An arginine near the very start of the target chain, a positive charge with glutamates for neighbors, marks the site we are looking at. The target is bL21, a protein of the large subunit of the bacterial ribosome, and our binder is a helical miniprotein of 86 residues.

Here is the target: MRAVVTVKGMQFTVEPNDIIDVPYDRKLTEGETVTLDNVLLLEKDDKTIVGEPTVKGARVIAAVKGTIRGEKVIAFKKKRRTGYKRKIGHRQSYSRLEIIEIKG

And here is the starting binder: GKSLAEQLEEILAELEKAKSEEEFDKVEKKIKKLAKSKKEALYIYLNISAFVEMRIRDLEKKKGSSKEMRLLREFIERARKWAESQ

Co-folded model of the target and the binder:
Amino acid sequence: MRAVVTVKGMQFTVEPNDIIDVPYDRKLTEGETVTLDNVLLLEKDDKTIVGEPTVKGARVIAAVKGTIRGEKVIAFKKKRRTGYKRKIGHRQSYSRLEIIEIKG
Amino acid sequence: GKSLAEQLEEILAELEKAKSEEEFDKVEKKIKKLAKSKKEALYIYLNISAFVEMRIRDLEKKKGSSKEMRLLREFIERARKWAESQ
């Protein structure tokens, strides 16, 4: 059984035992479980169920594994009069989830 | 009648079986006829792209046909351009 879920505007294709990194959420506490219920598409018994826009009754149960930081991302800004590009570095934080079960 | 989601589910079943350029072209024509608005075209594209991603993952895991994966990538690129042009 596989599912496509949306989390904070991003889509994730998941199956049991997958590890995914979603946008950081301070409410996601390591050692707890969460339910992802914005399921857009569900693959079950070799059939694909399409949501309207979500699949009713479908949900993904995941364990919160902790917080991880991504690679430094360099953003370019262009000043109008000089055409100069300036590098601005920042690091994105992610919440790491382990997919336990897909229900639906 | 059938809902948009139900009709799309039937089209996804056809897409799963498609292996030739001609079969992908037939599915593409059905997708284009199904959408009645830009909103519906984007909804259809979202679901098609999710399905194709899962299919490509399966082919990569079993070291499946590089031709089939290429056709799937070409198909989804045409679908993206179509949806954006609506």

All the structures are computed, and every verdict comes from a prediction, not from a measured affinity.

The binder's third helix lies across the target's strands, reaching Arg2, Glu15, Gln11, Thr13, Val4 and Leu41. Its first helix covers the target's Thr48 to Glu52. Each variant is built on the current lead, initially this starting design, and compared with it.

We begin with K61N, which, according to the prediction, makes the binder worse at holding the target. The binder's Lys61 forms a salt bridge with the target's Glu15. Asparagine is shorter and neutral, so losing that bridge is a likely cause, though the variant has no reliable pose to inspect.

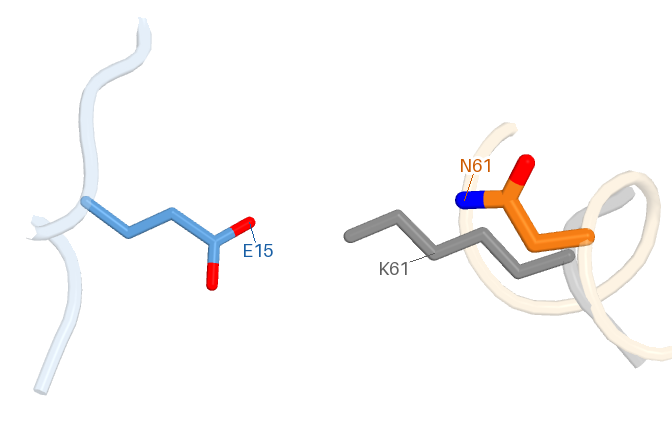
K61N laid onto the earlier pose near the target's Glu15, with the old side chain gray, the new one orange and target residues blue. Only one of the repeated predictions is pictured each time, with dashes for its possible hydrogen bonds; the text counts only contacts that most of the models share.

Take L46Q with K61R: the pair improves predicted affinity. Leucine only rested against the target's Gln11, whereas glutamine also hydrogen-bonds to it and reaches the target's Leu40. The new arginine keeps the bridge to Glu15, despite nearing the target's positive Arg2. We cannot divide the credit, and both changes enter the current lead.

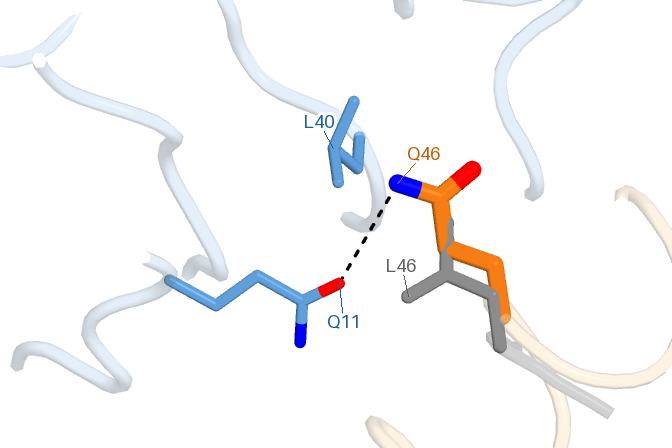
L46Q beside the target's Gln11 and Leu40.

Adding M69K should make predicted binding little different. Neither side chain, out on the fourth helix, keeps contact with the target. The binder's Leu12 leaves the target's Thr48 and its Gln46 loses the new hydrogen bond, apparently at little cost. We keep methionine.

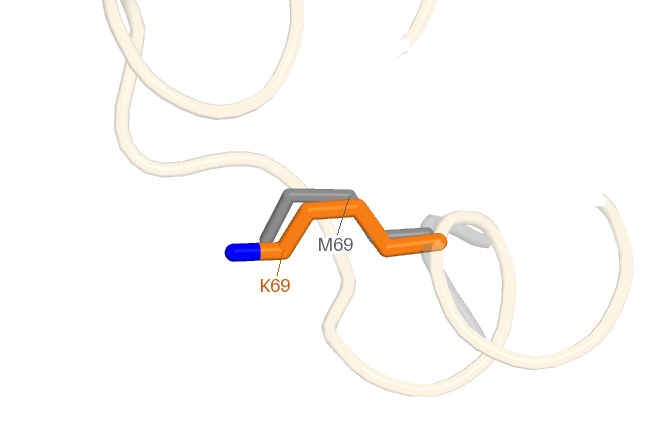
M69K, with no target residue close enough to draw.

S3I and D58E together make the modelled binder far worse at holding the target. In the current lead, the binder's loop residue Ser3 hydrogen-bonds to the target's Glu52, and its Asp58 pairs with the target's Arg2. The variant finds no convincing pose, and either change could be responsible.

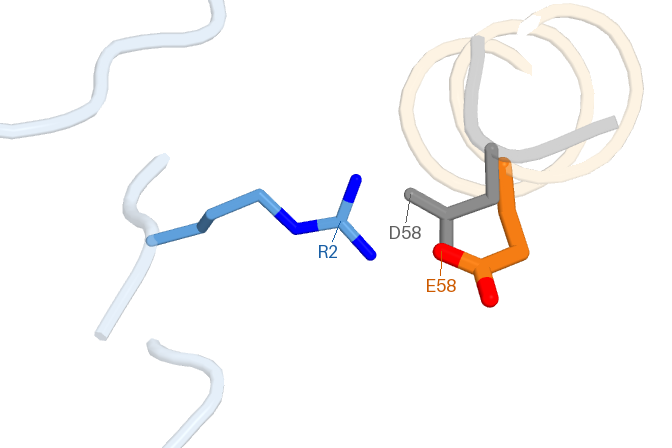
D58E beside the target's Arg2.

Now S3Y, which weakens predicted affinity. Serine's hydrogen bond to the target's Glu52 goes, and tyrosine finds no lasting partner, perhaps because its hydroxyl sits much farther out. The binder's Ala5 also loses the target's Val50, and its Gln46 loses the hydrogen bond to Gln11.

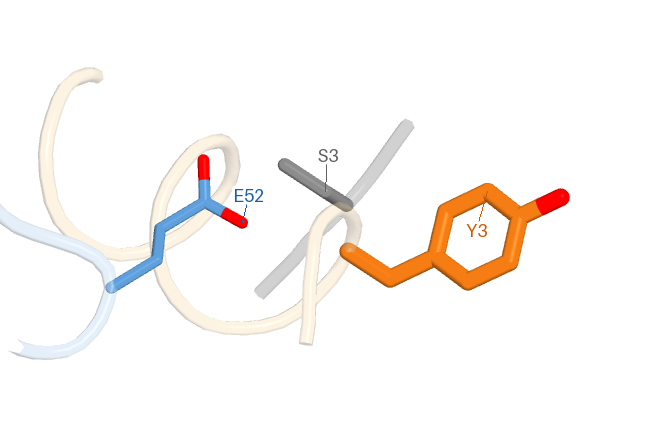
S3Y near the target's Glu52.

Adding D58E alone is expected to make binding far weaker. No dependable pose remains, so this change suffices to explain the earlier pair's result. Glutamate keeps the charge and adds just one methylene, which suggests that the bridge to the target's Arg2 depends on aspartate's short reach.

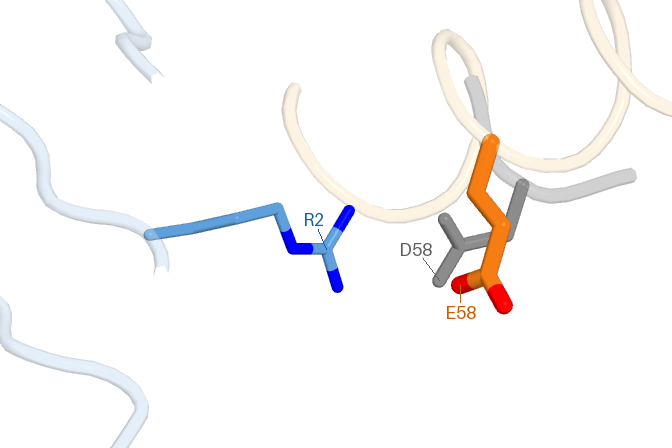
D58E, made alone, beside the target's Arg2.

According to the prediction, A5E, Q46M and A50M leave the binder far worse at holding the target. The binder's Ala5 lies against the target's Val50 and Glu52, its Gln46 bonds to Gln11, and its Ala50 sits on Val4. Crowding, charge repulsion or a lost hydrogen bond could each matter, but without a trustworthy pose we cannot choose. All three are dropped.

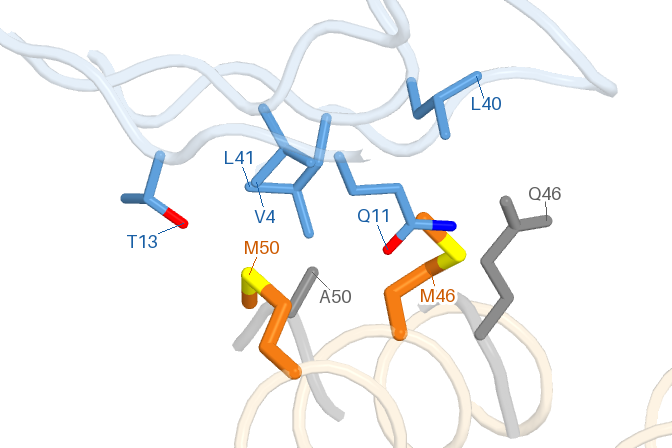
Q46M and A50M among the target's Val4, Gln11, Thr13, Leu40 and Leu41.

Consider F51S with E53V: computed affinity falls sharply. The binder's Phe51 rests on the target's Thr48, while its Glu53 only grazes Thr13. Losing the large ring is a plausible cause, but the changes are not separated and the pose is uncertain.

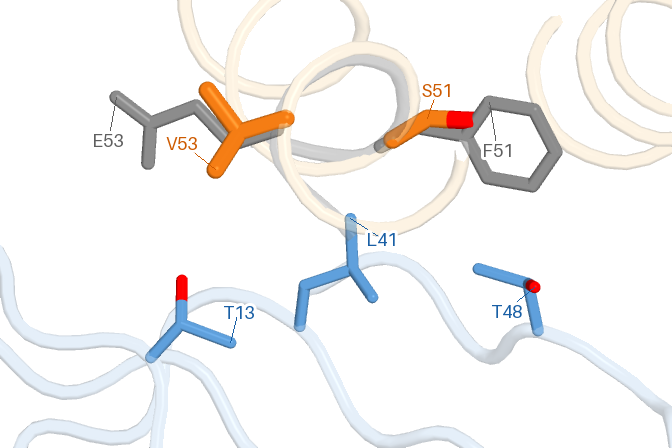
F51S and E53V laid onto the earlier pose, near the target's Thr13, Leu41 and Thr48.

Adding Y43R and D58Y is predicted to make binding weaker. The binder's Tyr43 hydrogen-bonds to the backbone of the target's Gly51, and tyrosine at 58 has no negative charge to offer Arg2. Again there is no clear pose, so the blame stays open.

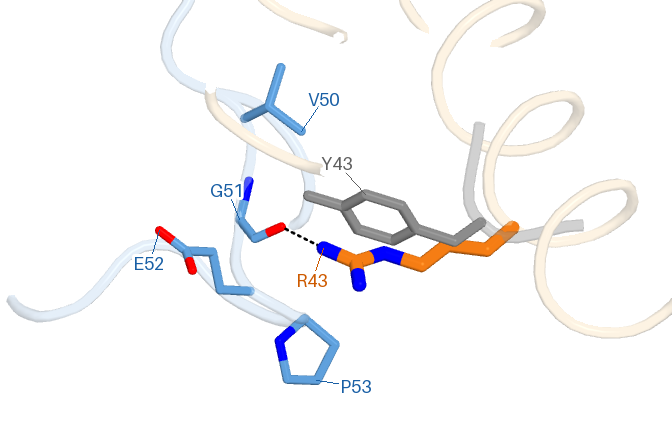
Y43R beside the target's Val50, Gly51, Glu52 and Pro53.

Y43F makes the modelled binder about as good at holding the target as before. Removing the hydroxyl ends the bond to the target's Gly51, but the ring settles against Val50. That hydrogen bond therefore seems replaceable by nonpolar contact. Tyrosine stays.

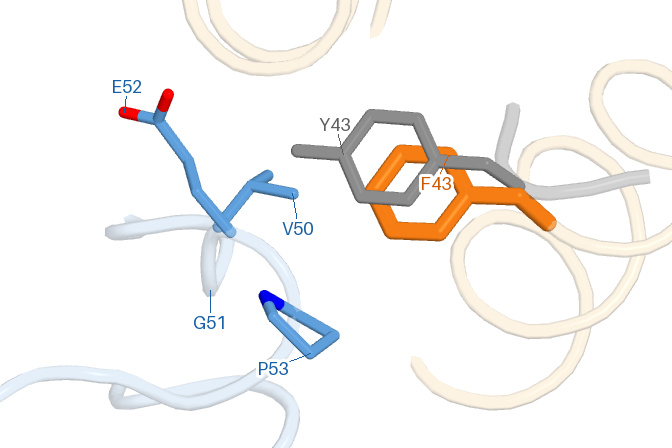
Y43F beside the target's Val50, Gly51, Glu52 and Pro53.

E53D leaves predicted affinity roughly as it is. Where glutamate brushed the target's Thr13, the shorter aspartate hydrogen-bonds to it. The bond brings no clear benefit, possibly because water serves these polar groups equally well, and the change is not kept.

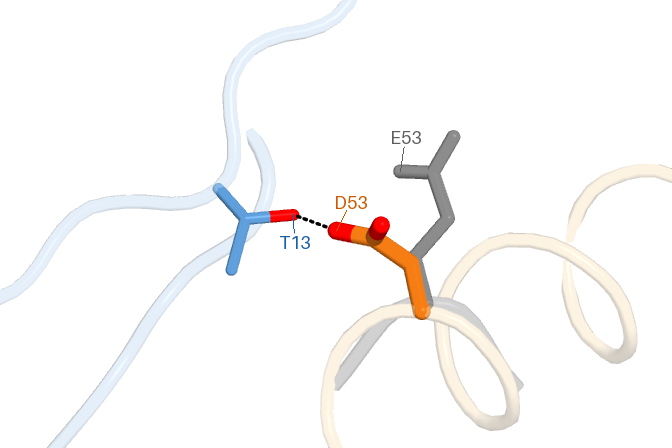
E53D beside the target's Thr13.

Adding M54L should make binding tighter in the model. Methionine lies against the target's Arg2 and Thr13; leucine keeps both and adds Val4, so its branched shape probably fits this patch better. The binder's Arg55 now bridges to the target's Glu43, while coming close to Arg2. The Leu12 contact and the Gln46 hydrogen bond lapse on the binder's side. This becomes the current lead.

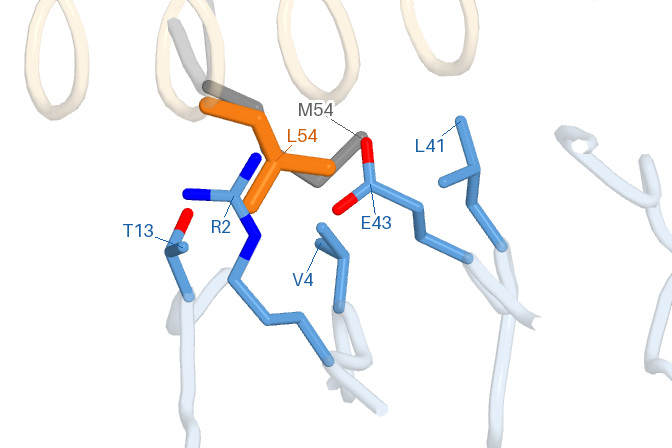
M54L among the target's Arg2, Val4, Thr13, Leu41 and Glu43.

The prediction has Q46S, R57I and D58Q making the binder far worse at holding the target. In the current lead, the binder's Gln46 touches the target's Leu40, its Arg57 bridges to Glu15 and Asp18, and its Asp58 bridges to Arg2. Removing both charges may be what leaves no settled pose, though the serine could contribute.

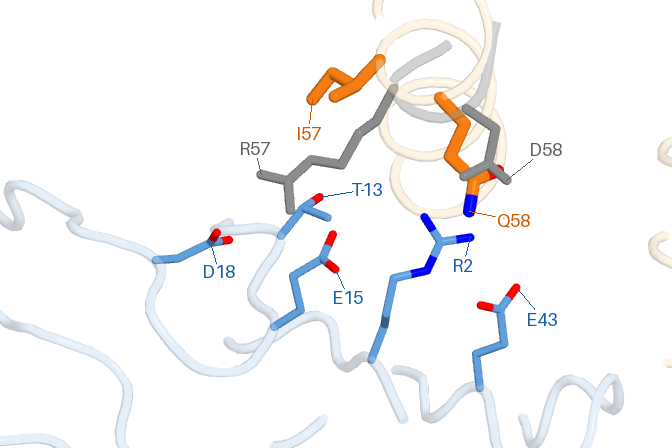
R57I and D58Q laid onto the earlier pose, near the target's Arg2, Glu15 and Asp18.

What about R57Q? It weakens computed affinity. Glutamine gains a hydrogen bond to the target's Arg2 but gives up the salt bridges to Glu15 and Asp18. Those two acids appear to prefer a long, positive partner.

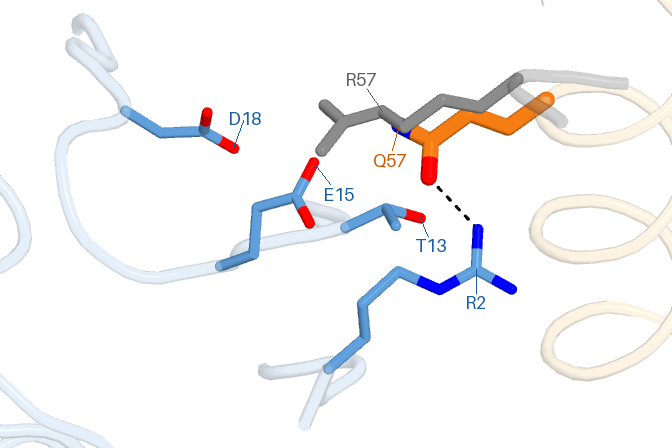
R57Q among the target's Arg2, Thr13, Glu15 and Asp18.

Adding A5S, S49A and R57L is expected to make binding weaker. Serine at 5 hydrogen-bonds to the target's Glu52 but leaves Val50, and alanine at 49 loses a faint contact with Gln11. Leucine at 57 makes no salt bridges, and the binder's Arg55 parts from the target's Glu43. This fits a need for charge at 57, without isolating it.

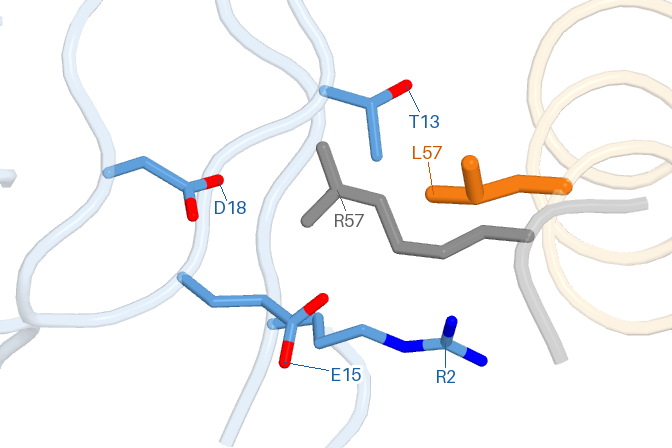
R57L among the target's Arg2, Thr13, Glu15 and Asp18.

According to the prediction, A5L makes the binder far worse at holding the target. Leucine touches the target's Val50 and Glu52, just as alanine does. But the binder's Leu8 and Glu9 both lose Val50, including Glu9's hydrogen bond to its backbone. The extra bulk seems to prop the first helix away.

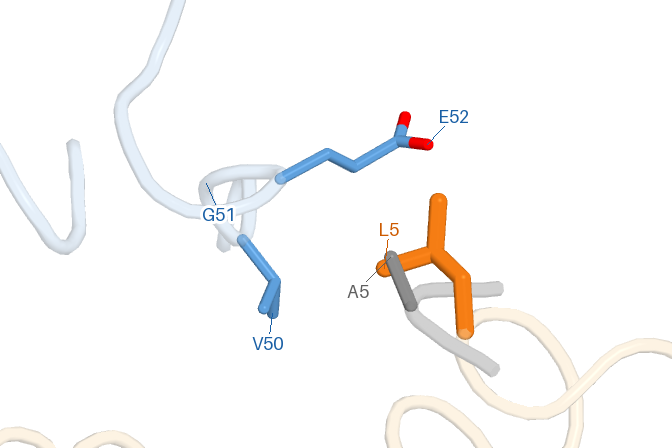
A5L against the target's Val50, Gly51 and Glu52.

N47M improves predicted affinity. Asparagine touches only the target's Val50, while methionine spans Leu40, Val50 and Pro53, a nonpolar surface that should suit it. The binder's Phe51 gains the target's Leu41, its Glu53 switches its hydrogen bond from Thr13 to Gln11, and its Arg57 bonds to Thr13, although its Leu8 leaves Val50. We carry methionine forward.

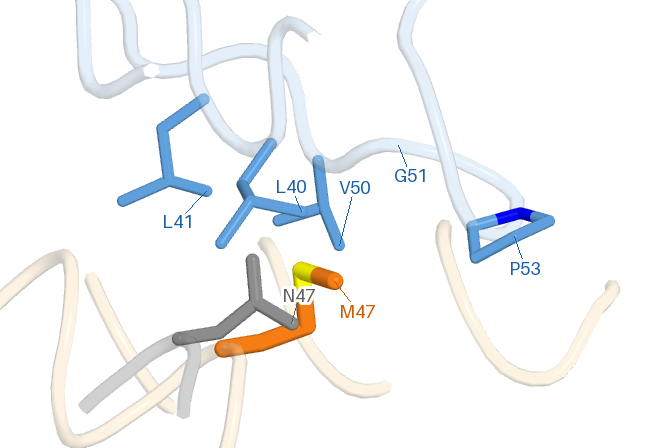
N47M among the target's Leu40, Leu41, Val50, Gly51 and Pro53.

Adding E16K, F24Y and E53S should tighten modelled binding. Lysine at 16 newly skims the target's acidic Glu43 and Asp46, and position 24 stays clear of the interface. Serine at 53 trades the bond to the target's Gln11 for light contact with Val4, Gln11 and Thr13. The binder's Glu9 gains the target's Ile49, and its Phe51 loses Leu41. These contacts do not clearly explain the gain, though shedding negative charge may help. All three join the current lead.

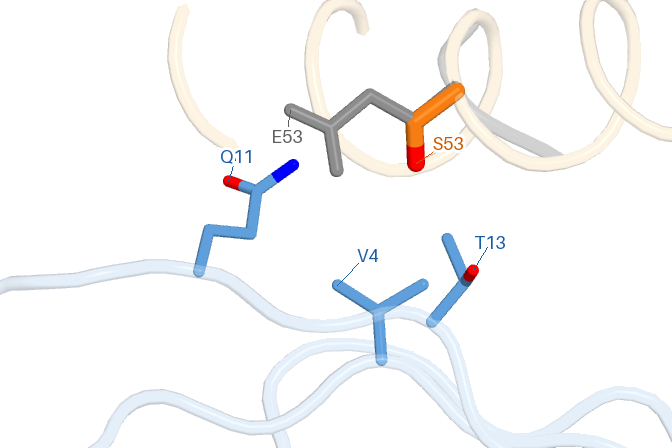
E53S near the target's Val4, Gln11 and Thr13.

S49K and K81A make the binder better at holding the target, according to the prediction. Serine hardly reached the target's Gln11, and the longer lysine lies against it. Position 81 makes no lasting contact either way. The binder's Gln46 gains a backbone hydrogen bond with Gln11, while its Tyr43 and Met47 add the target's Pro53 and Gly51, respectively. Lysine is the likelier contributor, but it is not tested alone, and both changes are kept.

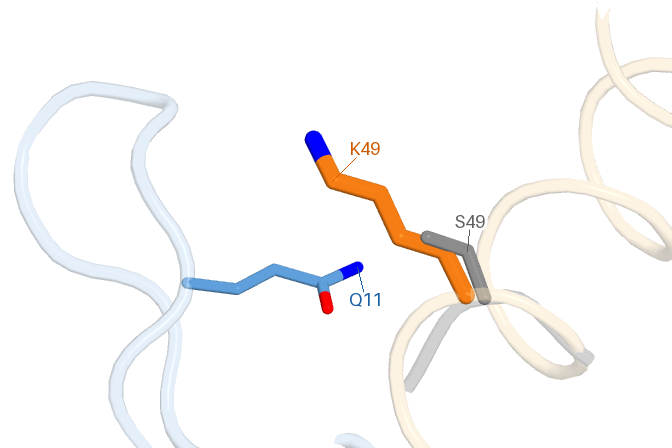
S49K beside the target's Gln11.

That variant is the best overall, with a confidently modelled interface and predicted binding far better than at the start.

Here is its sequence: GKSLAEQLEEILAELKKAKSEEEYDKVEKKIKKLAKSKKEALYIYQMIKAFVSLRIRDLERKKGSSKEMRLLREFIERARAWAESQ

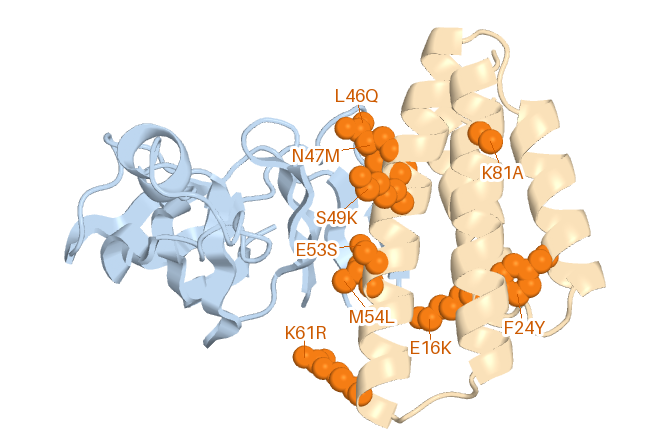
The final complex, with the target pale blue, the binder pale orange and side chains that differ from the start as orange spheres.

So what does this target want? The predictions favor a nonpolar center on the binder's third helix: methionine at 47 over the target's Leu40, Val50 and Pro53, and leucine at 54 over Val4, with Ala50 and Phe51 retained between them. Beside that center they favor matched charges: aspartate at 58 for the target's Arg2, arginine at 57 for Glu15 and Asp18, and a long positive side chain at 61 for Glu15, joined by the binder's Arg55 facing Glu43.

On the first helix, they favor a small alanine at 5, which lets the binder's Glu9 reach the backbone of the target's Val50. Either tyrosine or phenylalanine serves at 43. Glutamine at 46, lysine at 49 and serine at 53 surround the target's Gln11, but each has support only in combination with other changes.

The predictions argue against bulk at 5, tyrosine at 3, neutral side chains at 57 or 61, and lengthening Asp58 by even one carbon.